# A minibinder against a TCP-1/Cpn60 chaperonin family protein

The target was a TCP-1/Cpn60 chaperonin family protein from Digenea, possibly a single domain of it.

Target sequence: MPVFIDWYFGSTYISCSVEGYIECVVPGAGAFEIHAHRQLSRYSHEIKGRARLGVQAFANALLVIPKVLAVNAGHDTQETMVKLLEEAAKVEKRCGGNPPNELIGLDLTTGNAMIPAQVGVYDNFIVKKQIISSW

Starting binder: GEEEALEEIEEIVEEILEAAEKKGKGEEVREALREVLNSPNFKRIIKNNPELVETFKTLLDALLAILEDADSPEIIIDLIYILFFLFVS

All structures and effects on binding described here come from computation, not from experiment.

## Helix 4 and the target's F58 and K128

The first design carried L59A, in the binder's helix 4, where the leucine lay against the target's F58 and A61. By the model, it was less likely to bind than the starting design, which remained the current lead. Alanine still reached F58 but not A61, so a lone methyl group probably covered too little of this nonpolar patch.

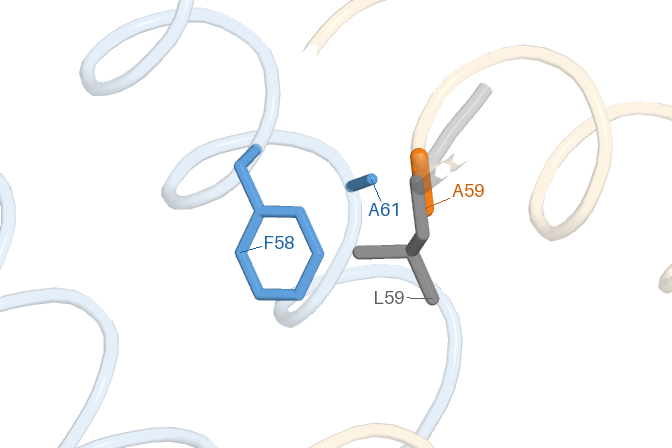
Binder mutation L59A beside the target's F58 and A61, with the old side chain in gray, the new one in orange and target residues in blue. In every panel, a dashed line is a polar contact in that particular model; the description keeps to bonds found in a majority of the models.

Next came E35K/D71Y. The binder's E35, in helix 2, formed a salt bridge with the target's K128, while D71, in a loop, had no lasting partner. The predicted chance of binding fell sharply. K35 made no stable contact, the bridge from the binder's E31 to K128 also disappeared, and Y71 found the target's I47. Placing one lysine near another is the likelier culprit, though the mutations were not separated.

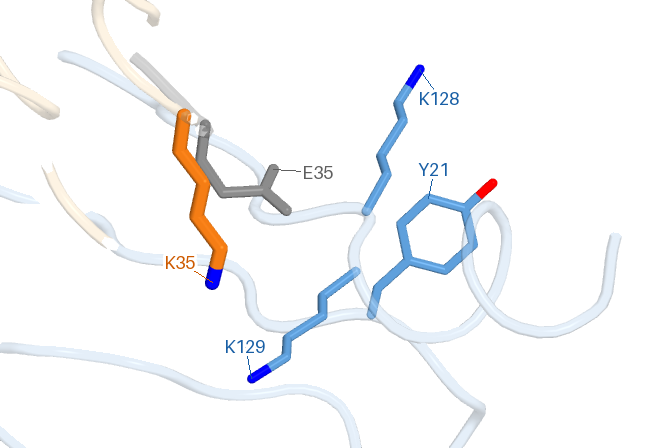
E35K with the target's Y21, K128 and K129.

L59N replaced the leucine over the target's F58 and A61 with a polar residue of similar size. The model rated this design far less likely to bind. Like alanine, asparagine kept only F58, and its amide may have added the cost of giving up water against a nonpolar surface.

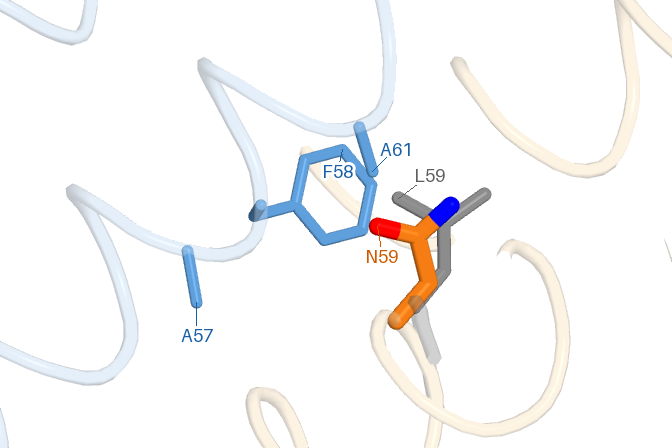
L59N with the target's A57, F58 and A61.

## Helix 5 and the target's N-terminal loop

L59T/D78Y changed that leucine again, along with an aspartate in helix 5 that rested against the target's P2, F4 and I5 and hydrogen-bonded to the backbone of V3. Binding became less likely in the model. T59 fell short of A61, and Y78 only grazed the target's F4 and W7, without the backbone bond. Either loss could have been responsible.

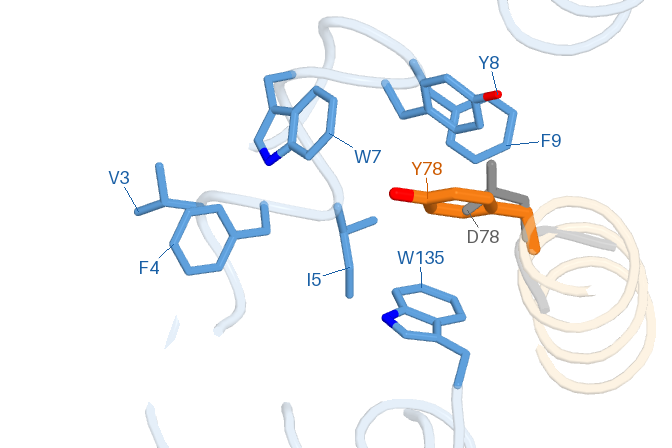
D78Y near the target's V3, F4, I5 and W7.

Y81F removed the hydroxyl from a helix 5 tyrosine that lay among the target's I5, V127, I131, I132 and W135 and hydrogen-bonded to the I132 backbone. The modelled likelihood of binding hardly moved, and the starting design stayed the current lead. Phenylalanine lost I131 and I132 but gained F125, which suggests that nonpolar filling mattered more here than the hydrogen bond.

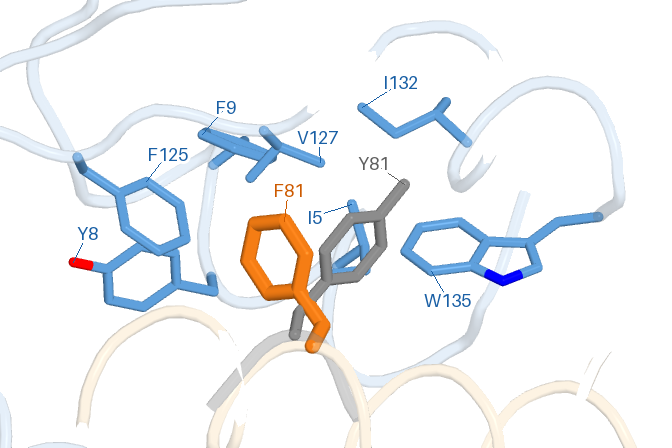
Y81F among the target's I5, F125, V127, I132 and W135.

## Helix 2 and the target's C-terminal end

In E31R/L52R, the glutamate had been paired with the target's K128, and the helix 4 leucine had brushed its V64 and I65. This design was less likely to bind, by the model. R31 only skimmed the target's S134, and R52 held on to nothing. Reversing the charge near K128 was a plausible cause, but the loss of the leucine could also have contributed.

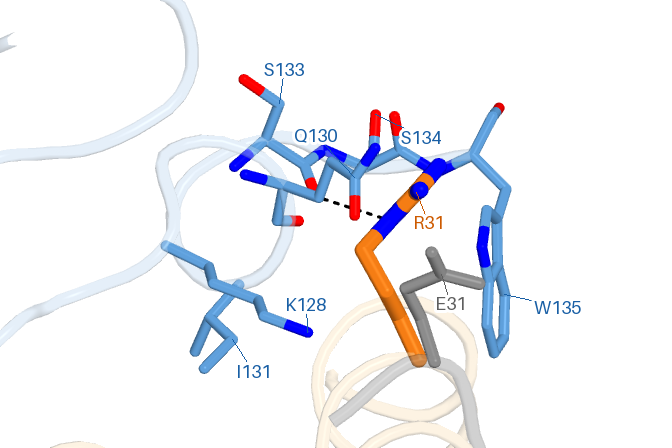
E31R near the target's K128, I131 and S134.

A32R/N49E altered a helix 2 alanine in light contact with the target's I131 and a loop asparagine with no regular contact. The model found binding about as likely as before, and neither mutation was kept. R32 stayed marginal and E49 gained no partner. The binder's E31 and E35 both lost their salt bridges to K128 at no evident cost, so those bridges may not have been essential in themselves.

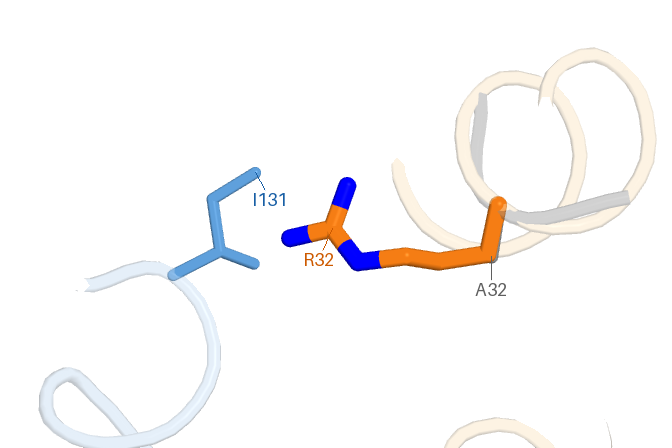
A32R beside the target's I131.

## Helix 4 along the target's R50 to F58

I66Q changed an isoleucine that sat against the target's A51, G54 and V55. The design came out much less likely to bind in the model. It could not be placed reliably on the target, leaving no new contacts to interpret. Glutamine's longer, polar side chain was presumably a poor match for a surface of small nonpolar residues.

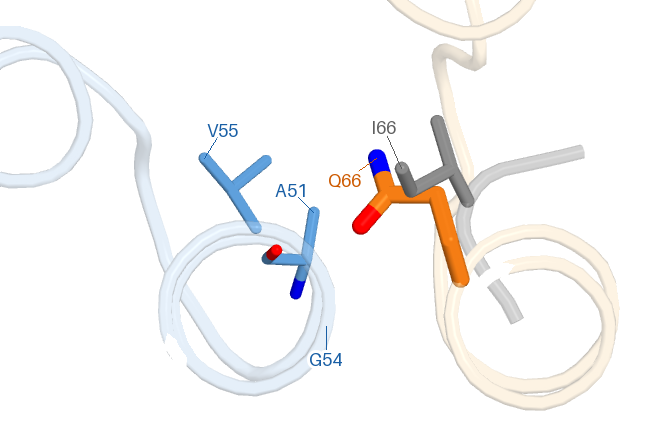
I66Q with the target's A51, G54 and V55.

A32R/A65L enlarged two binder alanines, which had just reached the target's I131 and G54, respectively. The predicted likelihood of binding was essentially unchanged, and the current lead stood. R32 now leaned on the target's W135 and hydrogen-bonded to its backbone, while L65 spread over R50, L53 and G54. Both salt bridges to K128 vanished again, so gains and losses may have cancelled.

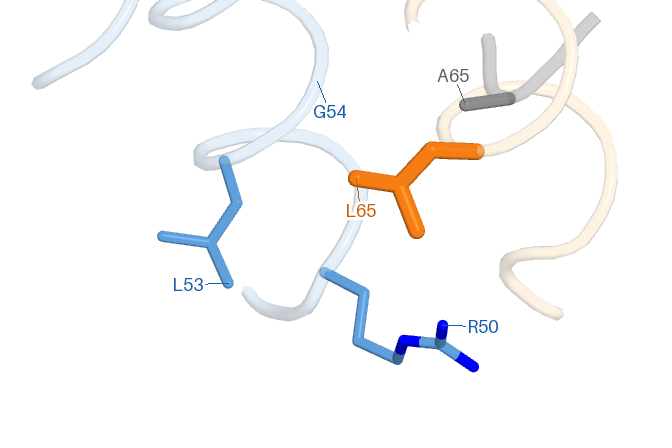
A65L over the target's R50, L53 and G54.

In A62G/F84P, the binder gave up an alanine seated on the target's G54 and F58 and a helix 5 phenylalanine touching I131. The model judged binding less likely. G62 retained only a faint contact with G54, and P84 had no persistent one. Glycine and proline both tend to destabilize helices, so either could have loosened the binder as well as removing nonpolar surface.

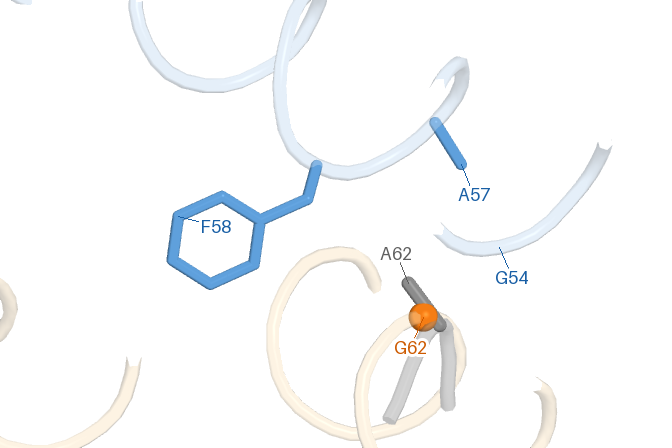
A62G facing the target's G54, A57 and F58.

I66V took one carbon off the isoleucine that met the target's A51, G54 and V55. By the model, this design was more likely to bind, and it became the current lead. Valine's own contacts narrowed to G54, but the binder's D69 settled against the target's R50, and its K25 reached W135 and the backbone of S134. A smaller side chain that was still nonpolar may have let the binder seat better.

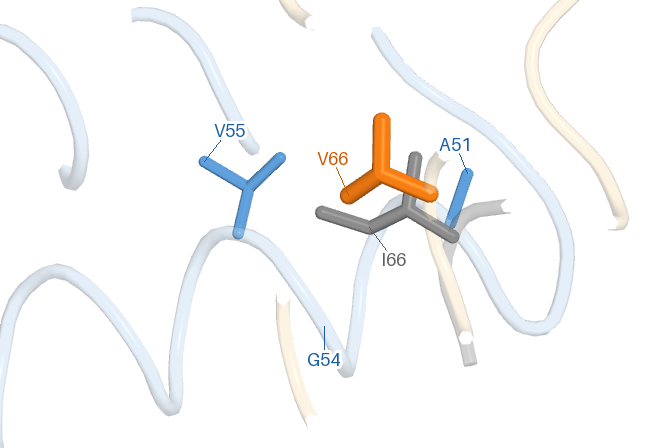
I66V with the target's A51, G54 and V55.

## Helices 4 and 5 and the exposed side of helix 2

A65L/Y81M was built on the V66 design. The alanine had lightly touched the target's R50, A51 and G54, and the tyrosine had contacted I5, V127, I131 and I132, bonding to the backbone of the last. Binding grew more likely in the model, and both mutations passed into the current lead.

L65 covered the target's R50, L53 and G54, while M81 fitted among P2, W7, F125, V127 and I132. Leucine may have added useful coverage, and flexible methionine may have followed the pocket better than a ring. Neither was tested alone, so the credit belongs to the pair.

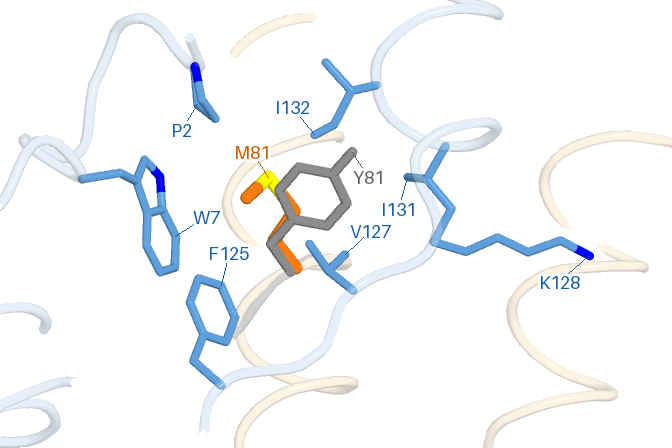
Y81M among the target's P2, W7, F125, V127 and I132.

E27R reversed the charge of a helix 2 residue that had no consistent contact with the target. The design was neither more nor less likely to bind, by the model, and was not carried forward. Arginine found no partner either, probably because this position lay outside the interface.

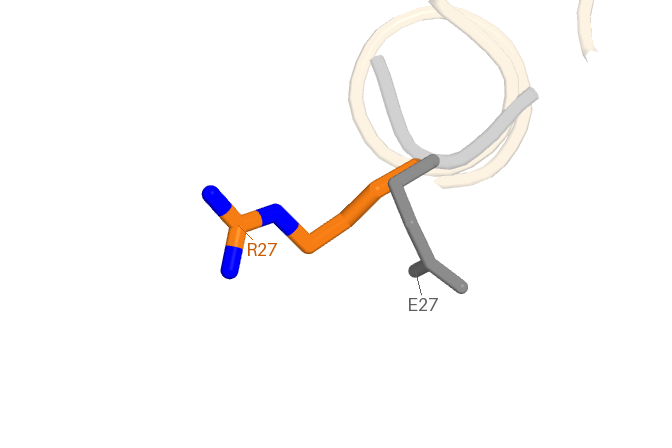
E27R, with no target residue near enough to be drawn.

## The end of helix 5

L59A/F85Y shortened the leucine on the target's F58 and A61 and added a hydroxyl to a phenylalanine surrounded by its V26, F32, E33, D123, N124 and F125. The modelled chance of binding dropped below that of the current lead. A59 again lost A61, whereas Y85 kept the ring's contacts and hydrogen-bonded to E33 and D123. Given the earlier result with alanine, L59A probably explained the drop, and the new bonds did not make up for it.

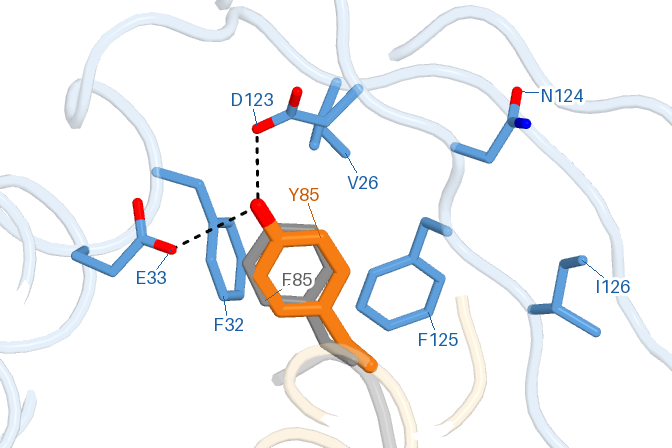
F85Y among the target's V26, F32, E33, D123, N124 and F125.

L86Q changed a leucine near the end of helix 5 that touched the target's E33 and L62. The model made this design less likely to bind. Glutamine hydrogen-bonded to E33 but lost the target's L62, apparently a poor trade, since a polar group can make similar bonds with water.

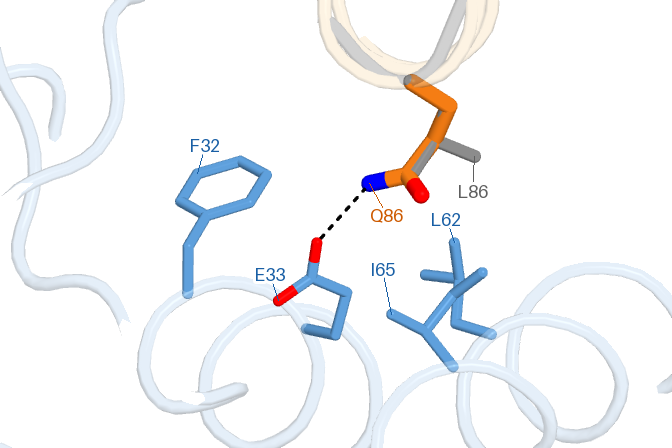
L86Q with the target's F32, E33, L62 and I65.

## The nonpolar patches and the K128 edge

L59A/M81N replaced both the leucine over the target's F58 and A61 and the methionine among its P2, W7, F125, V127 and I132. Binding was far less likely, according to the model. A59 kept only F58, and N81 merely brushed the target's I5 and I131. The fall exceeded those of the earlier L59A designs, suggesting that a short polar residue left the pocket at 81 poorly filled.

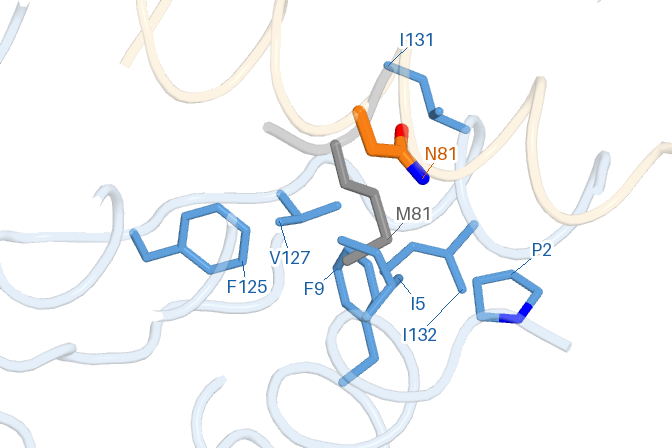
M81N near the target's P2, I5, F125, V127, I131 and I132.

E31R was then made alone in the current lead, where the glutamate formed a salt bridge with the target's K128. The predicted likelihood of binding dropped steeply. Arginine made only a glancing contact with S134, and the binder's K25 lost its hold on the target's S134 and W135. Because other designs had lost this bridge harmlessly, the arginine's charge or bulk probably mattered more than the missing bridge.

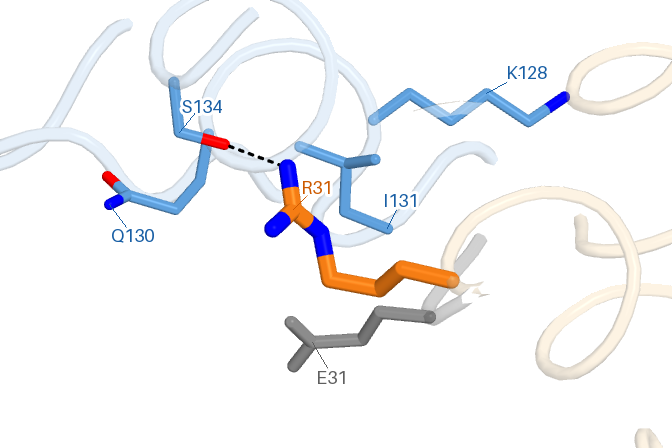
E31R beside the target's K128, Q130, I131 and S134.

L59A was also made alone in the current lead, whose leucine still spanned the target's F58 and A61. The design was less likely to bind, by the model, and was dropped. Alanine again missed A61, probably for lack of reach. The decline resembled that of L59A/F85Y, implying that F85Y had done little either way, and was milder than that of L59A/M81N, which pointed to a real cost for asparagine at 81.

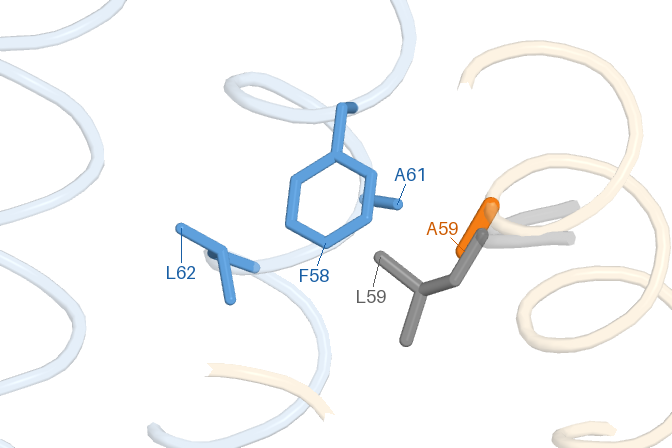
L59A with the target's F58, A61 and L62.

## What this target wants from a binder

The best design overall carried A65L/I66V/Y81M. By the model, it was far more likely to bind than the starting design, and its interface was predicted with confidence.

Final binder: GEEEALEEIEEIVEEILEAAEKKGKGEEVREALREVLNSPNFKRIIKNNPELVETFKTLLDALLLVLEDADSPEIIIDLIMILFFLFVS

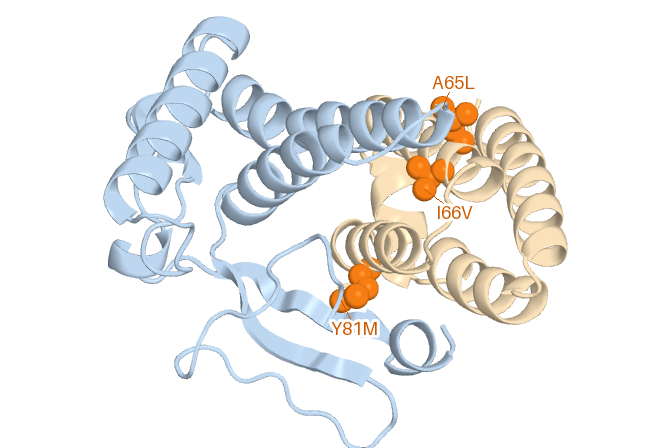
The final complex, with the target in pale blue, the binder in pale orange and the side chains that differ from the start as orange spheres.

The predictions favored a largely nonpolar face on helices 4 and 5, sized to fit the target. On helix 4, they preferred leucine at 59, long enough to cover the target's F58 and A61, and the smaller valine at 66, opposite G54 and V55. On helix 5, they favored a large nonpolar residue at 81, in the pocket by the target's V127, and leucine at 86, against its L62. Methionine at 81 and leucine at 65 improved the prediction as a pair, and either phenylalanine or tyrosine seemed acceptable at 85.

At the edge, the model favored keeping the binder's E31 and E35 near the target's K128, with firmer evidence for E31. It also supported keeping the binder's A62, D78 and F84, although these were changed only alongside other mutations.

The predictions argued against shortening L59, putting amide side chains at 59, 66, 81 or 86, introducing positive charge at 31 or probably 35, and combining glycine at 62 with proline at 84. New hydrogen bonds brought no evident predicted gain, least of all when they cost a nonpolar contact.